Nanobody mutations against an MmcQ/YjbR family DNA-binding protein

The target, an MmcQ/YjbR family protein from Cellulosilyticum (possibly a single domain): MIPREAIKEFCLTLPGAYLDYPFDEEWQALRIRENHKSFAFIFKHQGKLYVNVKCEPLKAQFLREMYLQIIPGYHMNKKHWNSIVVDEDLSEGLLWQLIKESHELVYPKKKVKKNE

The starting binder, a 126-residue nanobody: EVQLVESGGGLVQAGDSLRLSCTASGRTSSIAAAAWFRQAPGKEREFVSVIALPFSTTDYADSVRGRFSISADSAKNTVYLQMNSLKPEDTAVYYCAVIVGIRRVTKQKAENYDHWGQGTQVTVSS

Folding the sequences together gives this model.
């Protein structure tokens, strides 16, 4: 089973990532320094560890249908967010990919500068 | 019915690259995931990589992460495994497998796959 600390450490390797606590020490929000938007939340609920990630809506629906650990986002806009149940059968690779994809969706787009 | 044909195996030296192909025929529109497994002599068949379609969600075994890359070309009904920085430990018969239809199953377990190719041998000499 993937420990919470490993998930937090992975998130913090992503560009601009920082850790915030919007409610209490249990809810860890992973945000982007450049825009202060969250790309992941790590929390426990009813003894289970979860990671909320943003996802393109059609892909989010597909993932829920394909993977046991992926369910509609808890306390989030369910169209754009999934919750990932961190159980013994969850693939680390799947988790990292989905976190990276969420970060890419949330990360500010490169803008064309006026003088360039 | 779906039929799968692997190609691209061979004998190479450590550090070399190979690209495996798996071409599907038959009722291919129903394929929801395609994967590579491998089996070395005296060992159980093990998961290598999977791609879930159409959104190309990928996953890799830890032993190949960063070295191998899975991709799909839906126009050709083909899934590829690009294998870089090959090691003698990568020596195995590589099998292509697919899941037909959308099913909520663990993608890393061989028993969840509906159709399998014949396998292609990859041998990496030191």
């Amino acid at each position: 089973m993937i420990p919470r600390e490993a998930i937090k450490e992975f998130c913090l390797t992503l560009p601009g990532a920082y850790l915030d606590y919007p409610f209490d020490e249990e809810w860890q929000a992973l945000r982007i320094r450049e825009n202060h938007k969250s790309f992941a939340f790590i929390f426990k609920h009813q003894g289970k560890l979860y990671v909320n990630v943003k996802c393109e809506p059609l892909k989010a629906q597909f993932l829920r249908e394909m993977y046991l650990q992926i369910i509609p986002g808890y306390h989030m806009n369910k169209k754009h967010w999934n919750s990932i149940v961190v159980d013994e059968d969850l693939s680390e690779g799947l988790l990292w990919q989905l976190i990276k994809e969420s970060h890419e969706l949330v990360y500010p787009k490169k803008k064309v500068k006026k003088n360039e | 019915e779906v039929q799968l044909v692997e190609s691209g195996g061979g004998l190479v030296q450590a550090g070399d690259s190979l690209r495996l192909s798996c071409t599907a025929s038959g009722r291919t529109s129903s394929i929801a995931a395609a994967a590579w497994f491998r089996q070395a002599p005296g060992k159980e068949r093990e998961f290598v990589s999977v791609i879930a379609l159409p959104f190309s969600t990928t996953d890799y075994a830890d032993s190949v992460r960063g070295r191998f890359s899975i991709s799909a070309d839906s126009a050709k009904n083909t899934v590829y495994l690009q294998m870089n920085s090959l090691k003698p430990e990568d020596t195995a018969v590589y099998y292509c497998a697919v899941i037909v239809g959308i099913r909520r199953v663990t993608k890393q377990k061989a028993e969840n796959y509906d159709h399998w190719g014949q396998g292609t041998q990859v041998t990496v000499s030191s």

The site spanned the target's helical stretch from L58 to M66, the loop and strand from Y67 to I71, and a second loop and helix from D89 to Q97. Numbering is sequential along each chain, with no antibody scheme applied. Every structure and binding effect here was computed, not measured. Mutations were all on the binder, and each variant was built on the best design so far and compared with it.

F55D, in CDR2, is worth a look because it impaired predicted binding. It replaced an aromatic ring with a small acid, but neither this variant nor the starting design had a reliable pose, so contacts could not explain the drop.

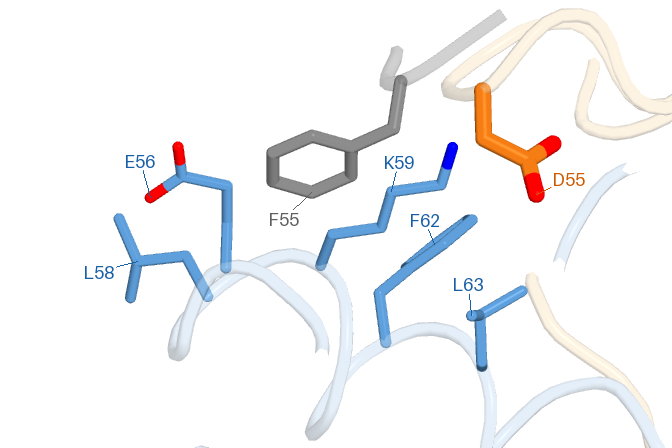
F55D near target L58, K59 and F62, with the old side chain gray, the new one orange and target residues blue. Here and below, any dashes link polar atoms that lie close in one sampled model; the text goes by what most predictions agree on, which may be fewer bonds.

After P54H + S56G + T57Y, also in CDR2, predicted binding was reduced. The pose stayed uncertain, and no single mutation could be blamed.

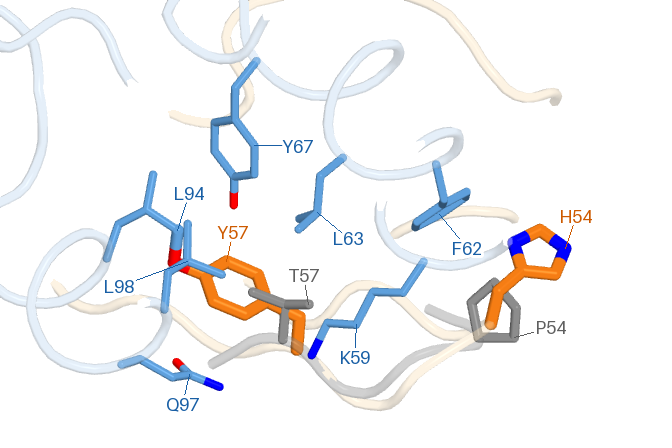
P54H and T57Y near target F62, L63 and Y67.

With R104I in CDR3, computed affinity decreased relative to the start. A long, charged hydrogen-bond donor became a branched hydrocarbon, again with no trustworthy contacts to interpret.

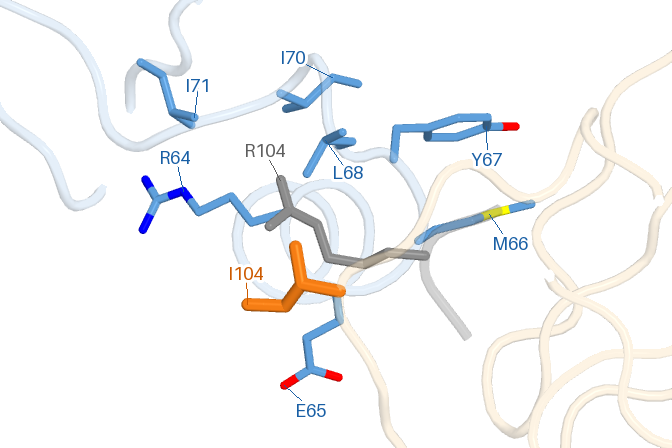
R104I near target R64, E65, L68 and I70.

F55L weakened modelled binding. Leucine kept the position hydrophobic while removing the ring, and the binder still had no settled placement.

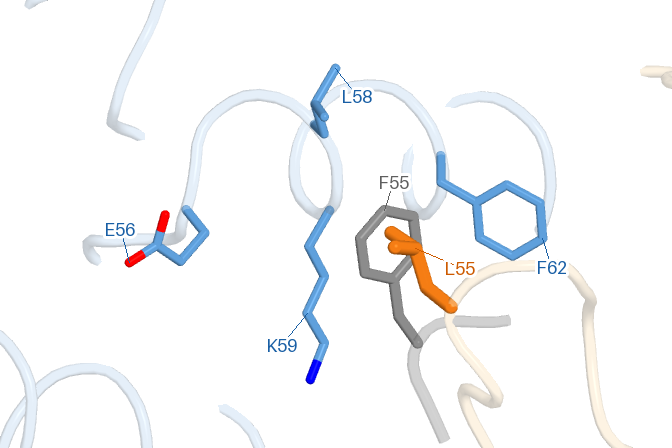
F55L near target L58, K59 and F62.

Predicted binding after F55A was also reduced, with the pose unresolved. Three non-aromatic replacements had now lost, hinting that the ring mattered. The starting design remained the best so far.

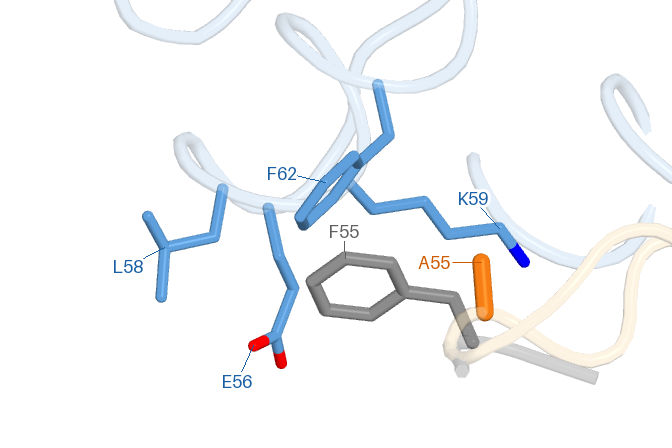
F55A near target L58, K59 and F62.

With I102L in CDR3, predicted affinity increased greatly. A defined pose appeared, with L102 resting against target F62, E65 and M66. Leucine branches farther from the backbone than isoleucine, so it probably fitted this helix face better. I102L was carried forward.

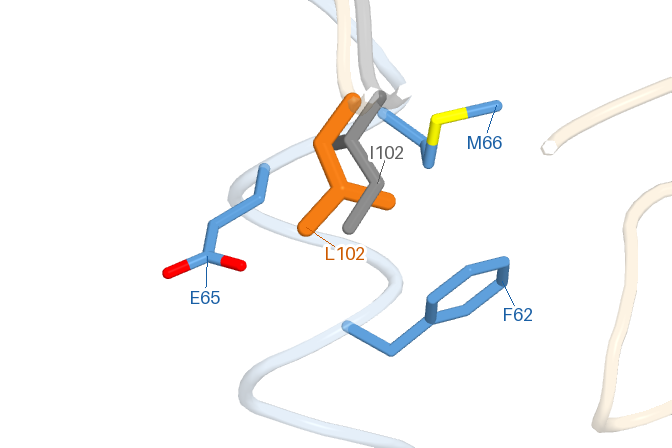
I102L beside target F62, E65 and M66.

K107L, in CDR3, impaired predicted binding. The lysine had lain against target M66 and Y67 and hydrogen-bonded to the M66 backbone. Leucine cannot make that side-chain bond, which may have mattered in this background, where the pose became uncertain again. The mutation was not kept.

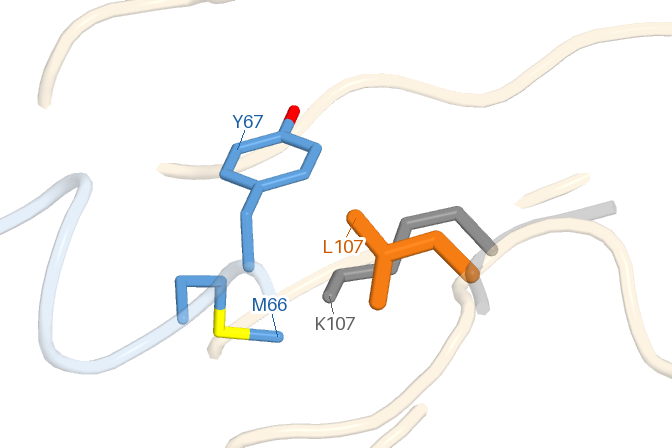
K107L beside target M66 and Y67.

After T57I in CDR2, modelled binding improved. Threonine had only grazed target K59, L63, Y67, L94 and Q97, whereas isoleucine settled against K59, F62 and L63. Trading a hydroxyl for more hydrocarbon plausibly suited that largely nonpolar patch. An unfavorable approach between binder framework D62 and target E92 also disappeared. T57I joined I102L in the best design so far.

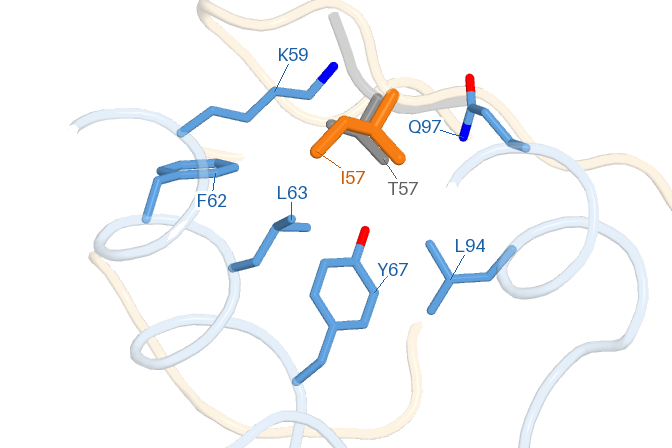
T57I beside target K59, F62 and L63.

With L53N + F55P + I57T, computed affinity fell sharply and no dependable pose remained. Binder L53 had only brushed target F62, but F55 had covered target L58, K59 and F62, and I57 had just proved useful. Stripping so much hydrophobic surface from CDR2 was a likely cause, though the mutations were not separated.

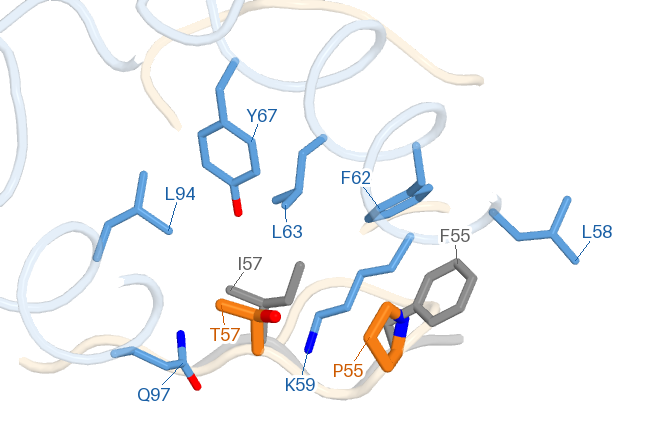
F55P and I57T laid onto the earlier design's pose, near target L58, K59, F62 and L63.

A52T, in CDR2, deserves a look because it severely impaired predicted binding. Alanine had sat against target F62. Threonine kept that contact and added both packing and a hydrogen bond with target Y67. Elsewhere, however, binder F55 lost target L58, binder I57 lost target F62, and binder R104 lost target Y67. The larger side chain probably shifted the loops, costing more than its new bond was worth.

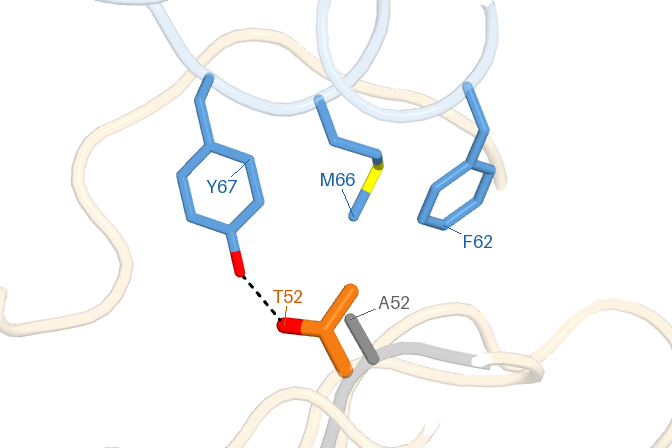
A52T beside target F62, M66 and Y67.

Predicted binding after N112D in CDR3 was greatly reduced. Neither residue made a lasting contact with the target, so the contacts did not explain this. An effect of the new charge on loop shape was only a possibility.

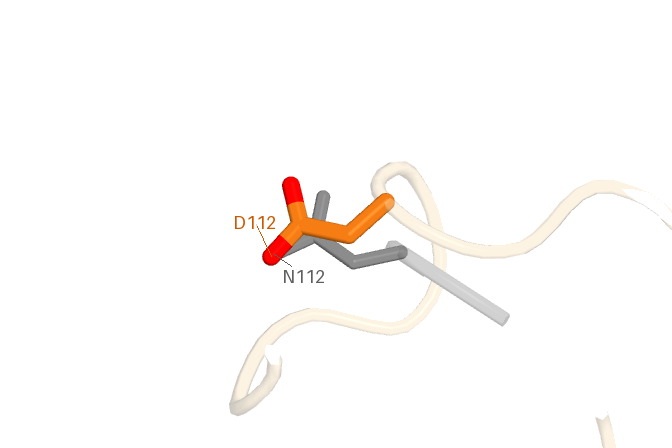
N112D, with no target residue close enough to be drawn.

With P54M + T106V + K107L, predicted affinity increased, and all three were carried forward. Binder M54 touched target F62, as proline had. Binder T106 had made no consistent contact, but valine, similar in shape and nonpolar, reached target L68 and D89. Binder L107 stayed against target M66 and Y67 without lysine's hydrogen bond.

The neighbors rearranged too. Binder I99 picked up target M66, while binder L102 and R104 let go of it. R104 also exchanged its hydrogen bond to the target Y67 backbone for contact with target R64 and a main-chain hydrogen bond with target E65. Since K107L had lost on its own in an earlier background, it either depended on the other changes or was outweighed by them. No single mutation could take the credit.

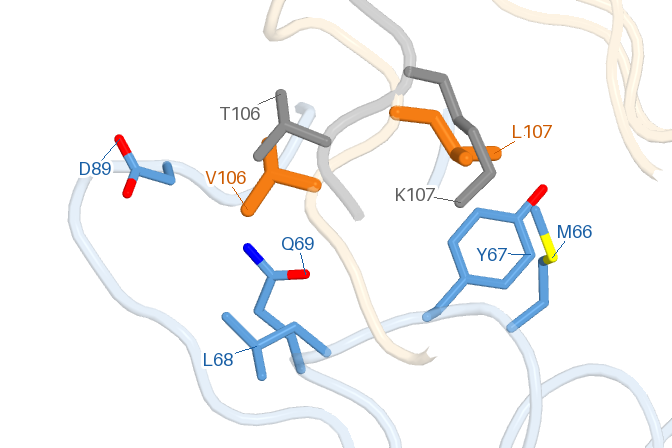
T106V and K107L beside target M66, Y67, L68 and D89.

G101N + V105T + L107I, all in CDR3, strongly impaired modelled binding. Position 101 lost its faint contact with target M66, but T105 kept valine's main-chain hydrogen bonds to target M66 and L68, and I107 still met target M66 and Y67. Binder L102 regained target M66, and binder I57 lost target Y67. These small shifts hardly explained so large a drop. Replacing a flexible glycine may have strained the loop.

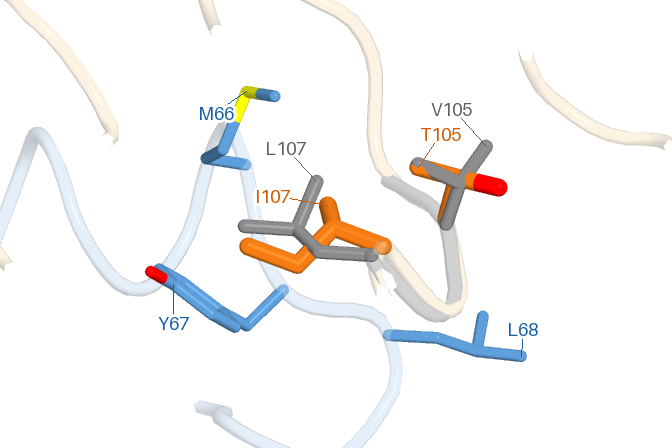
V105T and L107I beside target M66, Y67 and L68.

After F55I + D59T + R104Q, predicted binding was much reduced and the pose could no longer be trusted. This removed the ring lying over target L58, K59 and F62, along with the aspartate that hydrogen-bonded to target S91. It also removed an arginine that bonded to the backbone of target R64, L68 and I70 and lay along R64, E65 and L68. Glutamine is shorter and has fewer donors, so it was unlikely to reproduce that network, but any of the three could have contributed.

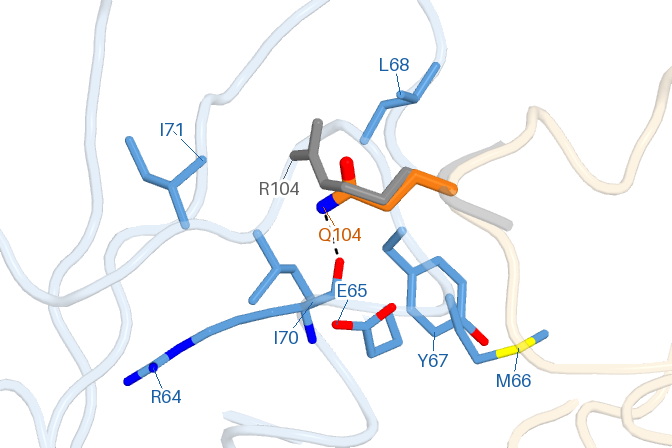
R104Q near target R64, E65, L68 and I70.

With L102S, computed affinity decreased. Leucine had been nestled against target F62 and E65, while serine only skimmed target E65 and M66. Together with the earlier isoleucine result, this suggested that the position needed both hydrophobic bulk and a suitable shape.

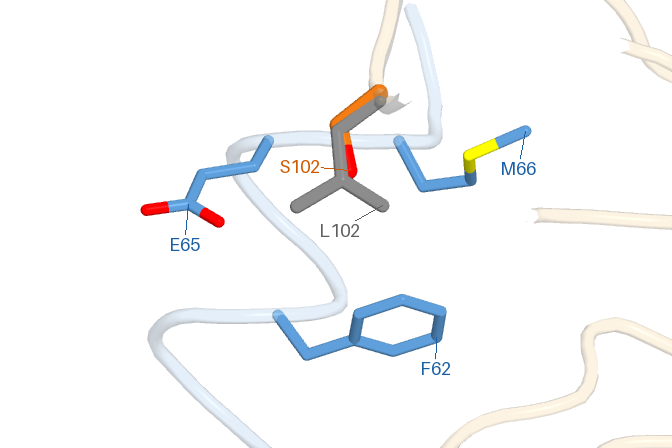
L102S beside target F62, E65 and M66.

F55Y + T58K + V106N greatly impaired predicted binding. Tyrosine stayed on target K59 and F62 and gained a hydrogen bond to the K59 backbone, but lost target L58. Binder position 58, in CDR2, lost its backbone hydrogen bond to target Q97, and N106 had only glancing contact where valine had met target L68 and D89. Binder I99 left target M66, and binder V105 lost its main-chain bonds to target M66 and L68. The loosened CDR3 probably mattered, though the responsible mutation was not isolated.

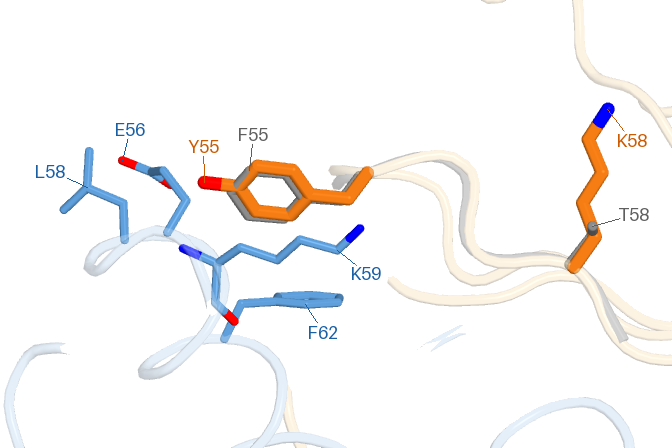
F55Y and T58K, with target L58, K59 and F62 drawn.

The best design overall carried P54M + T57I + I102L + T106V + K107L. It had a confidently modelled interface and far better predicted binding than the start.

Its sequence: EVQLVESGGGLVQAGDSLRLSCTASGRTSSIAAAAWFRQAPGKEREFVSVIALMFSITDYADSVRGRFSISADSAKNTVYLQMNSLKPEDTAVYYCAVIVGLRRVVLQKAENYDHWGQGTQVTVSS

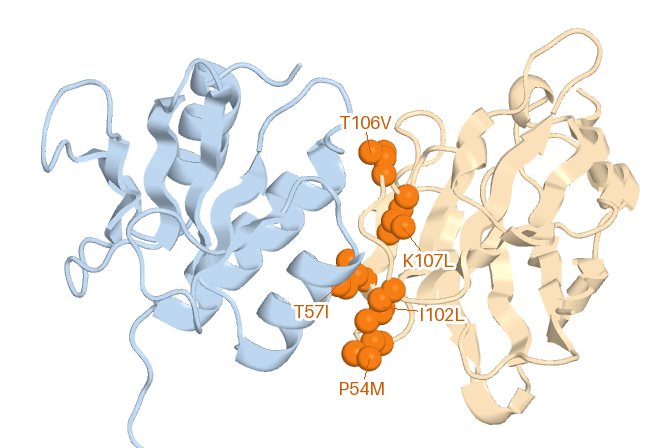
The final complex, with the target pale blue, the binder pale orange and side chains that differ from the start as orange spheres.

For this target, the predictions favored a hydrophobic cluster around target F62, built from a small alanine at binder 52, phenylalanine at 55, isoleucine at 57 and leucine at 102. The last two had the clearest support, each having helped as a single mutation. Binder A32, I99 and L107 covered target M66, although M54, V106 and L107 were supported only as a set.

The favored polar contacts were arginine at binder 104 reaching the target backbone at R64, L68 and I70, and the main chain of binder V105 pairing with target M66 and L68. At the edge, binder T58 and D59 hydrogen-bonded to target Q97 and S91, and binder K109 formed a salt bridge with target D89. Binder D62 was again close to target E92, a possible repulsion that was never tested directly.

The predictions argued against enlarging binder 52, removing the ring at 55, shrinking 102, giving up the arginine at 104 or putting an acid at 112. They also disfavored variants that gained one hydrogen bond while losing the surrounding packing.